# Substitutions in a nanobody against a bacterial thioesterase domain-containing protein

Target sequence: MDTVSAAGLDDEGTALFHRTMPFTERLGIEVLRHSRELVVARLAHDASLCTLGGALHGGVLMSLADSAAAVCAFLNLPEGAQGTTTIESKTNFLRPVRGGHATASARPLHAGGRVIVVETEVRDDEGHLVAKVSQSQAVLRA

Starting nanobody (VHH): QVQLQESGGGLVQPGGSLRLSCAASGFTFGDYAMYWVRQAPEKGLEWVSTILRVGDRAYYKDSVKGRFTVSRDNAKNTLYLQMNSLKPEDAAQYYCATPRYAFQRNPGYRGQGTQVTVSS

Co-folded model of the target and the binder:
Amino acid sequence: MDTVSAAGLDDEGTALFHRTMPFTERLGIEVLRHSRELVVARLAHDASLCTLGGALHGGVLMSLADSAAAVCAFLNLPEGAQGTTTIESKTNFLRPVRGGHATASARPLHAGGRVIVVETEVRDDEGHLVAKVSQSQAVLRA
Amino acid sequence: QVQLQESGGGLVQPGGSLRLSCAASGFTFGDYAMYWVRQAPEKGLEWVSTILRVGDRAYYKDSVKGRFTVSRDNAKNTLYLQMNSLKPEDAAQYYCATPRYAFQRNPGYRGQGTQVTVSS
């Protein structure tokens, strides 16, 4: 059961995003949960983030998912590893977001010693799948 | 080379106050977010508070909200943590930290820490 507090933001998670990725502060990304099993982050629809016709720009959705997946991979680092870096991220765009929020839920698909693969679903406020993202992270060693 | 030096710890009674300072050198202090972590005996590092580089946004662990205030003076390259209404569970070694790179397991840079002890 995936329980996210409807009333509260995850301030520790949001601080982590903003201090390590200043771009996420610029986009207004807020974190709802961060754990090894699940990272949930969202951003609000805003006209400045849209294409013509009022849908959130695909690059904005990619940035939201990339950030959530990067933190998810970081939290899944094996013992002795120094950090992670992104090798590849693939996004399938399935539905526009024309209001409310886009919410990314990132989960580890594979947490190996050399590669961590994170799968991220982006959903609108009605629960519709907006994008599906697969991201591979290299495990950095000393 | 980056150096961070914490000070201001000590022994206080429950309900007391301490002000921690962190003197920074070896980097452009105003370009980086700063944060406080703490470690009690036999426990892992616990995030306490973060302040963004301008000092206009601060974040706090829920258990310290309203009691702790983080601040920075970029002209003096100094980070502060005002700790009021201290509780026994706040007792820990406190470290100031700044990220060196995104997505590193440990803080990129941190000092040696300063001990806060809360006892009657």

On the target, a bacterial thioesterase domain-containing protein, the site spans two stretches. The largely helical one from Asp11 to Glu25 meets the nanobody's framework and its CDR1 and CDR2 loops. The other runs from Ala70 to Thr84 through helix, loop and strand, and faces CDR3, as do target Thr20 and Met21. Numbering is sequential along each chain and follows no antibody scheme.

All structures and binding changes here are computational predictions, unconfirmed by experiment. Each round is compared with the baseline, the best design so far.

## Round 1: R105E

R105E, in CDR3, is predicted to bind far worse. Binder Arg105 rests against target Leu77, hydrogen-bonds to the backbone of Leu77 and Pro78, and pairs its own backbone with Gln82. The variant cannot be placed reliably, but a likely cause is that glutamate cannot donate hydrogen bonds to backbone carbonyls as arginine can.

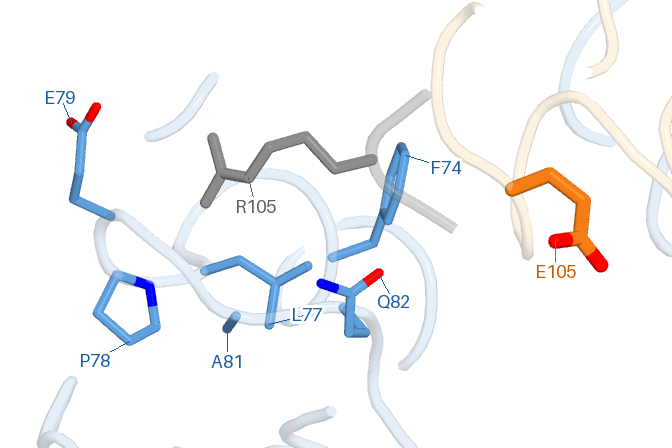
R105E laid onto the earlier pose, with the old side chain gray, the new one orange, and target residues including Leu77, Pro78 and Gln82 blue. Dashes in these pictures mark polar contacts in a single prediction; a bond that most other predictions lack is treated as absent in the text.

## Round 2: P99R and R105K

The CDR3 pair P99R and R105K is strongly disfavored by the calculation. In the baseline, Pro99 only grazes target Arg19, while Arg105 holds the target's Leu77 loop. No dependable pose emerges for the variant. Arginine at 99 might repel Arg19, and lysine at 105 keeps the charge without arginine's spread of hydrogen-bond donors, so either could be responsible.

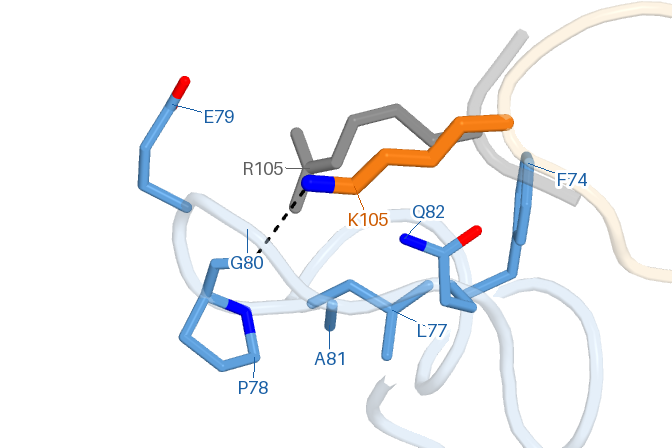
R105K beside target Phe74 and the stretch from Leu77 to Gln82.

## Round 3: Q104L

Q104L brings a large predicted loss. Gln104 in CDR3 lightly brushes target Phe74, Gln82 and Gly83, and the leucine variant's placement is uncertain. Such faint contacts do not explain so large an effect.

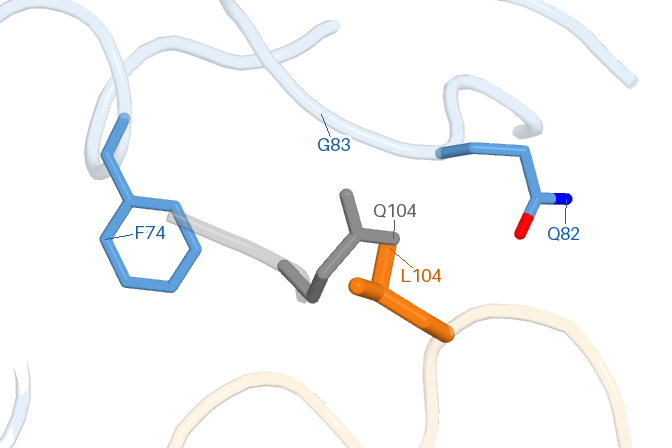
Q104L laid onto the earlier pose, near target Phe74, Gln82 and Gly83.

## Round 4: T50F and P99M

Together, T50F and P99M are predicted to bind much worse. Thr50 in CDR2 fits against target Ala15 and Arg19 and hydrogen-bonds to the latter. Phenylalanine removes the hydroxyl and adds bulk, while methionine lengthens another binder side chain near Arg19. Crowding is plausible, but there is no trustworthy pose, and the two effects cannot be separated.

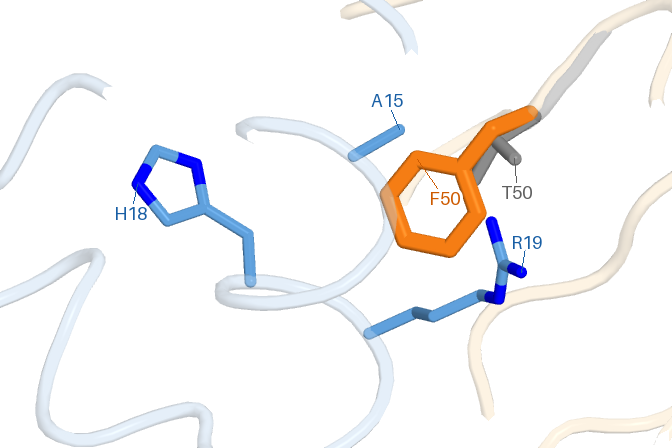
T50F superimposed on the earlier pose, with target Ala15, His18 and Arg19.

## Round 5: L52R and F103L

Combining L52R with F103L gives a large predicted loss. Leu52 in CDR2 lies against target His18 and Glu25, and Phe103 in CDR3 occupies a hydrophobic patch of target Met21, Ala70, Val71 and Phe74. One substitution adds charge and the other removes an aromatic ring. The calculation finds no convincing arrangement, and this round alone cannot say which matters.

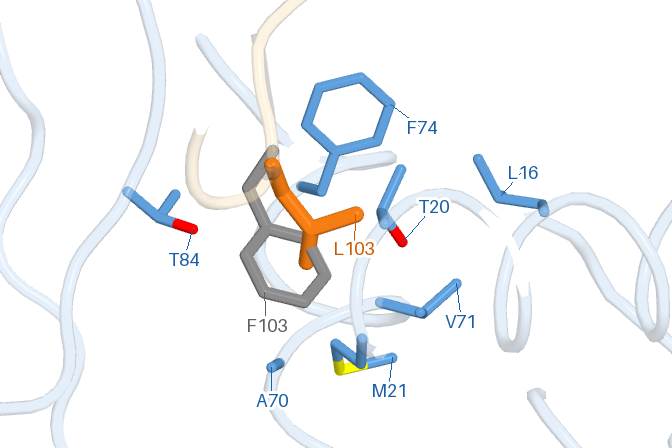
F103L among target Met21, Ala70, Val71 and Phe74.

## Round 6: F103L

On its own, F103L is predicted to bind about as well as the baseline. Binder Leu103 still meets target Ala70, Val71 and Phe74, and exchanges Met21 for Leu16 and Thr20. Binder Ala102 trades its packing against Thr20 for a backbone hydrogen bond. The patch appears to accept another sizable hydrophobic group, which points to L52R, alone or in combination, as the trouble in round 5. The starting design remains the baseline.

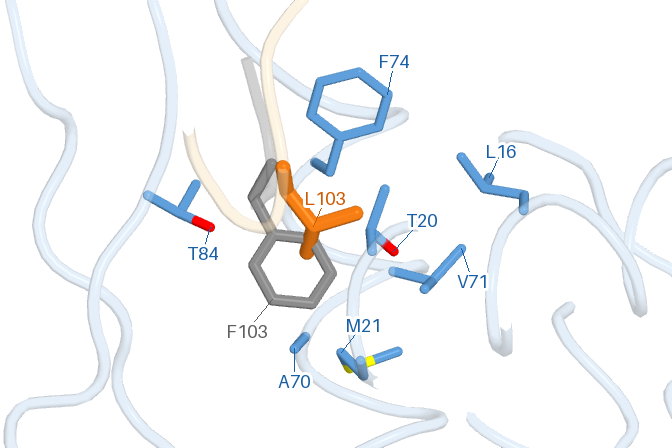
F103L with target Leu16, Thr20, Ala70, Val71 and Phe74.

## Round 7: V54S and Q104M

The pair V54S and Q104M is strongly favored by the calculation. Position 54 in CDR2 has no lasting target contact as valine or serine. Binder Met104 settles against target Gln82, which glutamine only brushed, and binder Arg105 now packs there too.

Methionine is flexible and unbranched, so it may fit where leucine did not, although this round cannot divide the credit. Both substitutions enter the baseline.

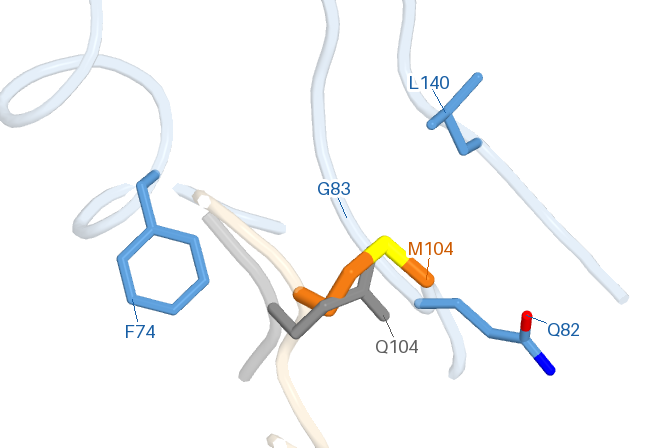
Q104M near target Phe74, Gln82, Gly83 and Leu140.

## Round 8: F103S

A large predicted loss follows from F103S. The baseline's Phe103 covers the hydrophobic patch and shares a backbone hydrogen bond with target Thr84, whereas the variant yields no reliable complex. Since leucine was tolerated, serine is probably too small and polar to cover this surface.

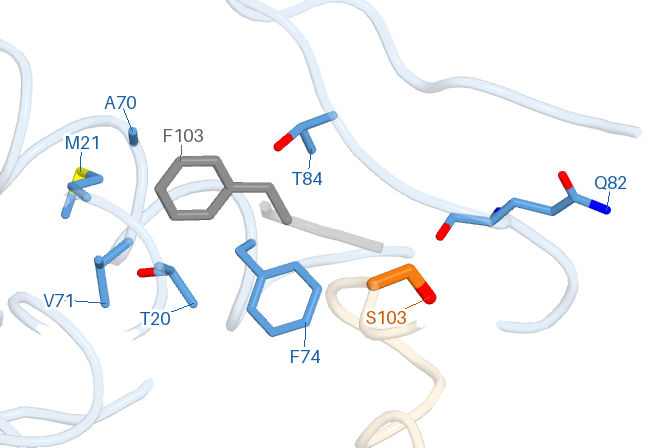
F103S laid onto the earlier pose, facing target Met21, Val71, Phe74 and Thr84.

## Round 9: Y35Q

With Y35Q, the nanobody is predicted to bind far worse. Tyr35 in CDR1 presses against target Arg19, which glutamine hardly reaches. Binder Thr50 also loses its hydrogen bond to Arg19, and framework Trp47 its contact with target Ala15. The tyrosine ring seems to support this whole cluster.

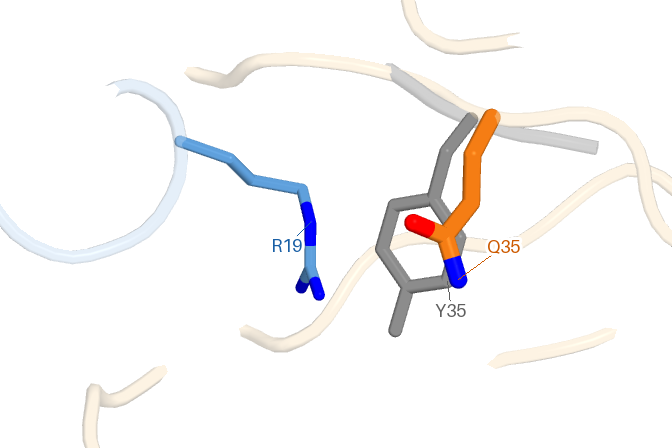
Y35Q beside target Arg19.

## Round 10: A33G and M104Q

A33G with M104Q is heavily disfavored by the calculation. In CDR1, glycine lacks the methyl group that Ala33 sets against target Arg19, and the contact disappears. Binder Gln104 only skims target Phe74 and Gln82. Binder Arg105 gains a salt bridge with target Glu79, but loses its packing on Gln82 and its hydrogen bond to the Ala81 backbone. This fits a useful role for Met104, though A33G could account for some or all of the loss.

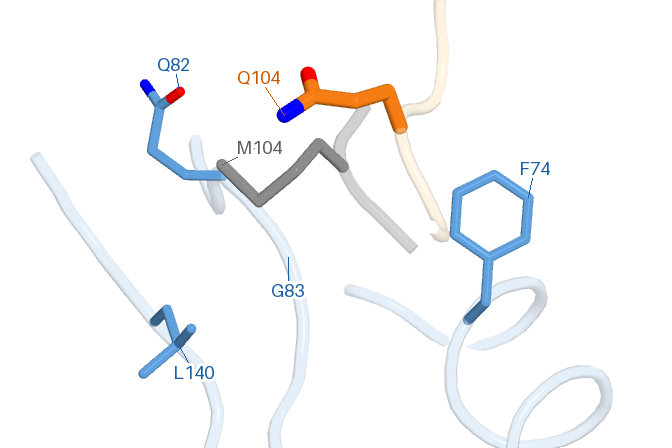
M104Q with target Phe74, Gln82, Gly83 and Leu140.

## Round 11: A102L

A102L, in CDR3, is predicted to bind worse. Both alanine and leucine touch target Thr20, so the extra bulk finds no new partner, and binder Arg105 stops packing against target Gln82. The larger side chain may shift the loop.

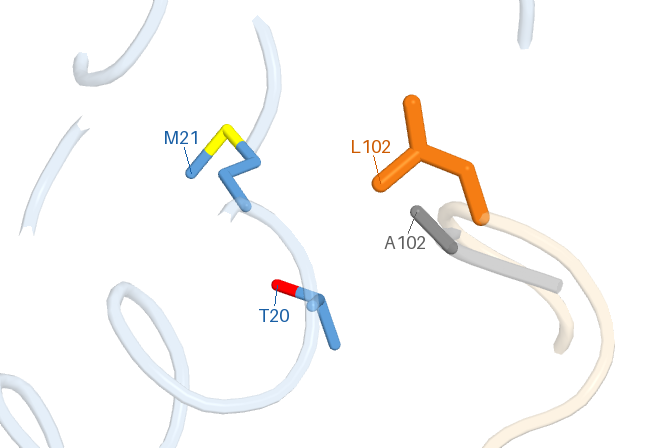
A102L next to target Thr20 and Met21.

## Round 12: Y59R and F103E

Y59R and F103E together produce a large predicted loss. Tyr59 in CDR2 lies along target Asp11, Thr14 and Ala15 and hydrogen-bonds to His18, a fit arginine may not reproduce. Glutamate at binder position 103 would bring a charge into the hydrophobic patch, which is usually costly. The variant's pose is unresolved, and neither substitution can be singled out.

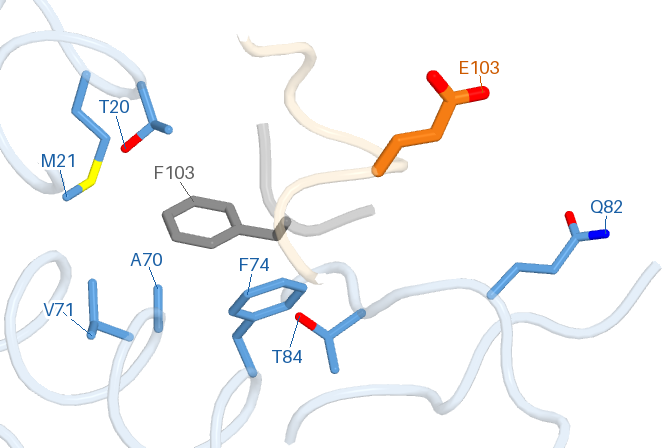
F103E overlaid on the earlier pose, among target Met21, Ala70, Val71 and Phe74.

## Round 13: G108D

G108D is predicted to bind better. Neither residue at this CDR3 position keeps contact with the target. Elsewhere, binder Arg105 gains packing against target Phe74, while binder Ala102 loses its packing against Thr20. The effect is presumably indirect, perhaps because replacing glycine limits the shapes the loop can take. G108D joins the baseline.

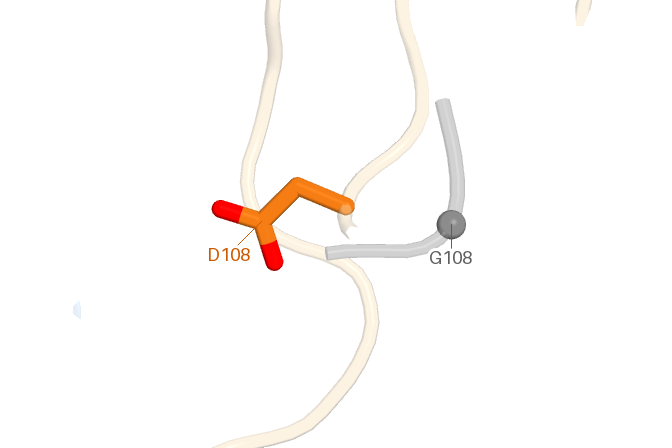
G108D with the old binder laid onto the new pose and no target residue close enough to draw.

## Round 14: P107S

P107S gives a predicted gain and is carried forward. Neither proline nor serine at this CDR3 position steadily touches the target, so contacts do not explain the result. Removing proline's ring may let the backbone settle more comfortably.

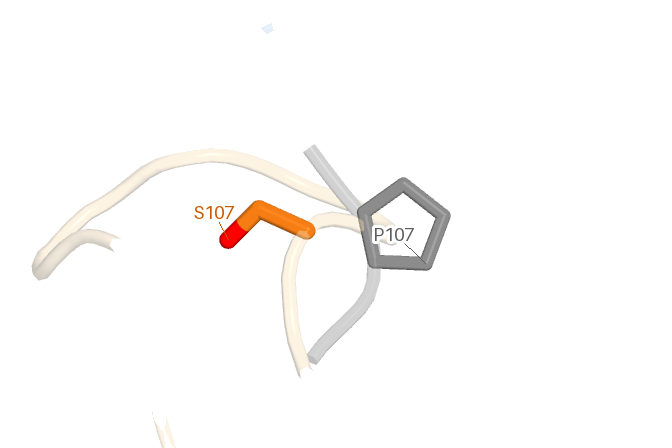
P107S with the old binder overlaid on the new pose and no target residue within drawing range.

## Round 15: T50Y

T50Y is strongly disfavored by the calculation. Binder Thr50 sits against target Ala15 and hydrogen-bonds to Arg19, while the tyrosine variant has no well-defined placement. Tyrosine keeps a hydroxyl but holds it much farther out. As with phenylalanine in round 4, the ring probably lacks room.

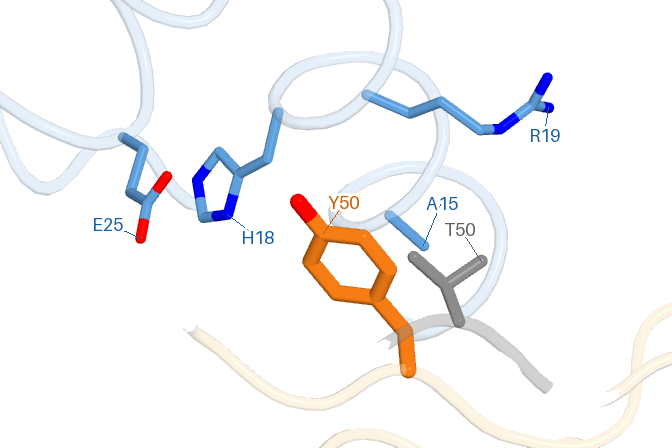
T50Y near target Ala15, His18, Arg19 and Glu25.

## Round 16: Y35W

Y35W leads to a large predicted loss, leaving the baseline unchanged. Tryptophan still contacts target Arg19, but binder Pro99 loses the packing it now makes there. Framework Asp62 also moves out of range of target Asp11, which should ease repulsion, so the contacts explain the loss only partly. Taken with Y35Q, this suggests that tyrosine's particular size and shape matter.

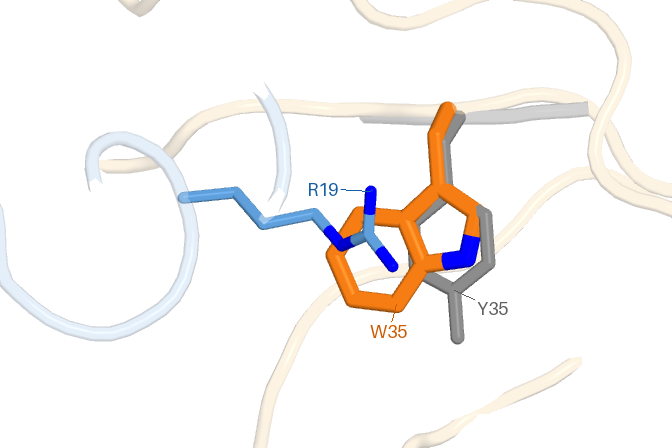
Y35W beside target Arg19.

## The best design of the series

Highest-ranked sequence: QVQLQESGGGLVQPGGSLRLSCAASGFTFGDYAMYWVRQAPEKGLEWVSTILRSGDRAYYKDSVKGRFTVSRDNAKNTLYLQMNSLKPEDAAQYYCATPRYAFMRNSDYRGQGTQVTVSS

This design carries V54S, Q104M, P107S and G108D. It is predicted to bind far better than the start, and its interface is modelled with confidence. Of the substituted residues, only Met104 steadily contacts the target.

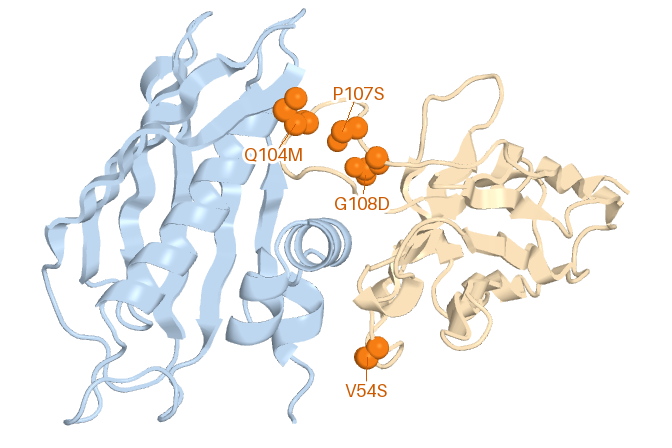
The whole complex, with the target pale blue, the nanobody pale orange, and side chains that differ from the start as orange spheres.

## What this target wants from a binder

Around target Arg19, the predictions favor a closely fitted set of binder residues: small Ala33, aromatic Tyr35, compact hydrogen-bonding Thr50, and Pro99. Binder Trp47, Leu52 and Tyr59 cover the neighboring helical surface. Salt bridges link binder Lys65 to target Asp11 and binder Arg53 to target Glu25.

In CDR3, they favor a sizable hydrophobic residue at 103, phenylalanine or leucine, for the patch around target Val71 and Phe74. Arginine at 105 supplies hydrogen bonds to the target's loop backbone. Methionine at 104, favored alongside Ser54, lies against target Gln82. Binder Ser107 and Asp108 are preferred despite having no steady target contact.

The predictions argue against aromatic bulk at binder position 50, glutamine or tryptophan at 35, leucine at 102 or 104, serine at 103 and glutamate at 105. Arginine at 52, glutamate at 103 and lysine at 105 also look risky, though each appears only alongside another substitution.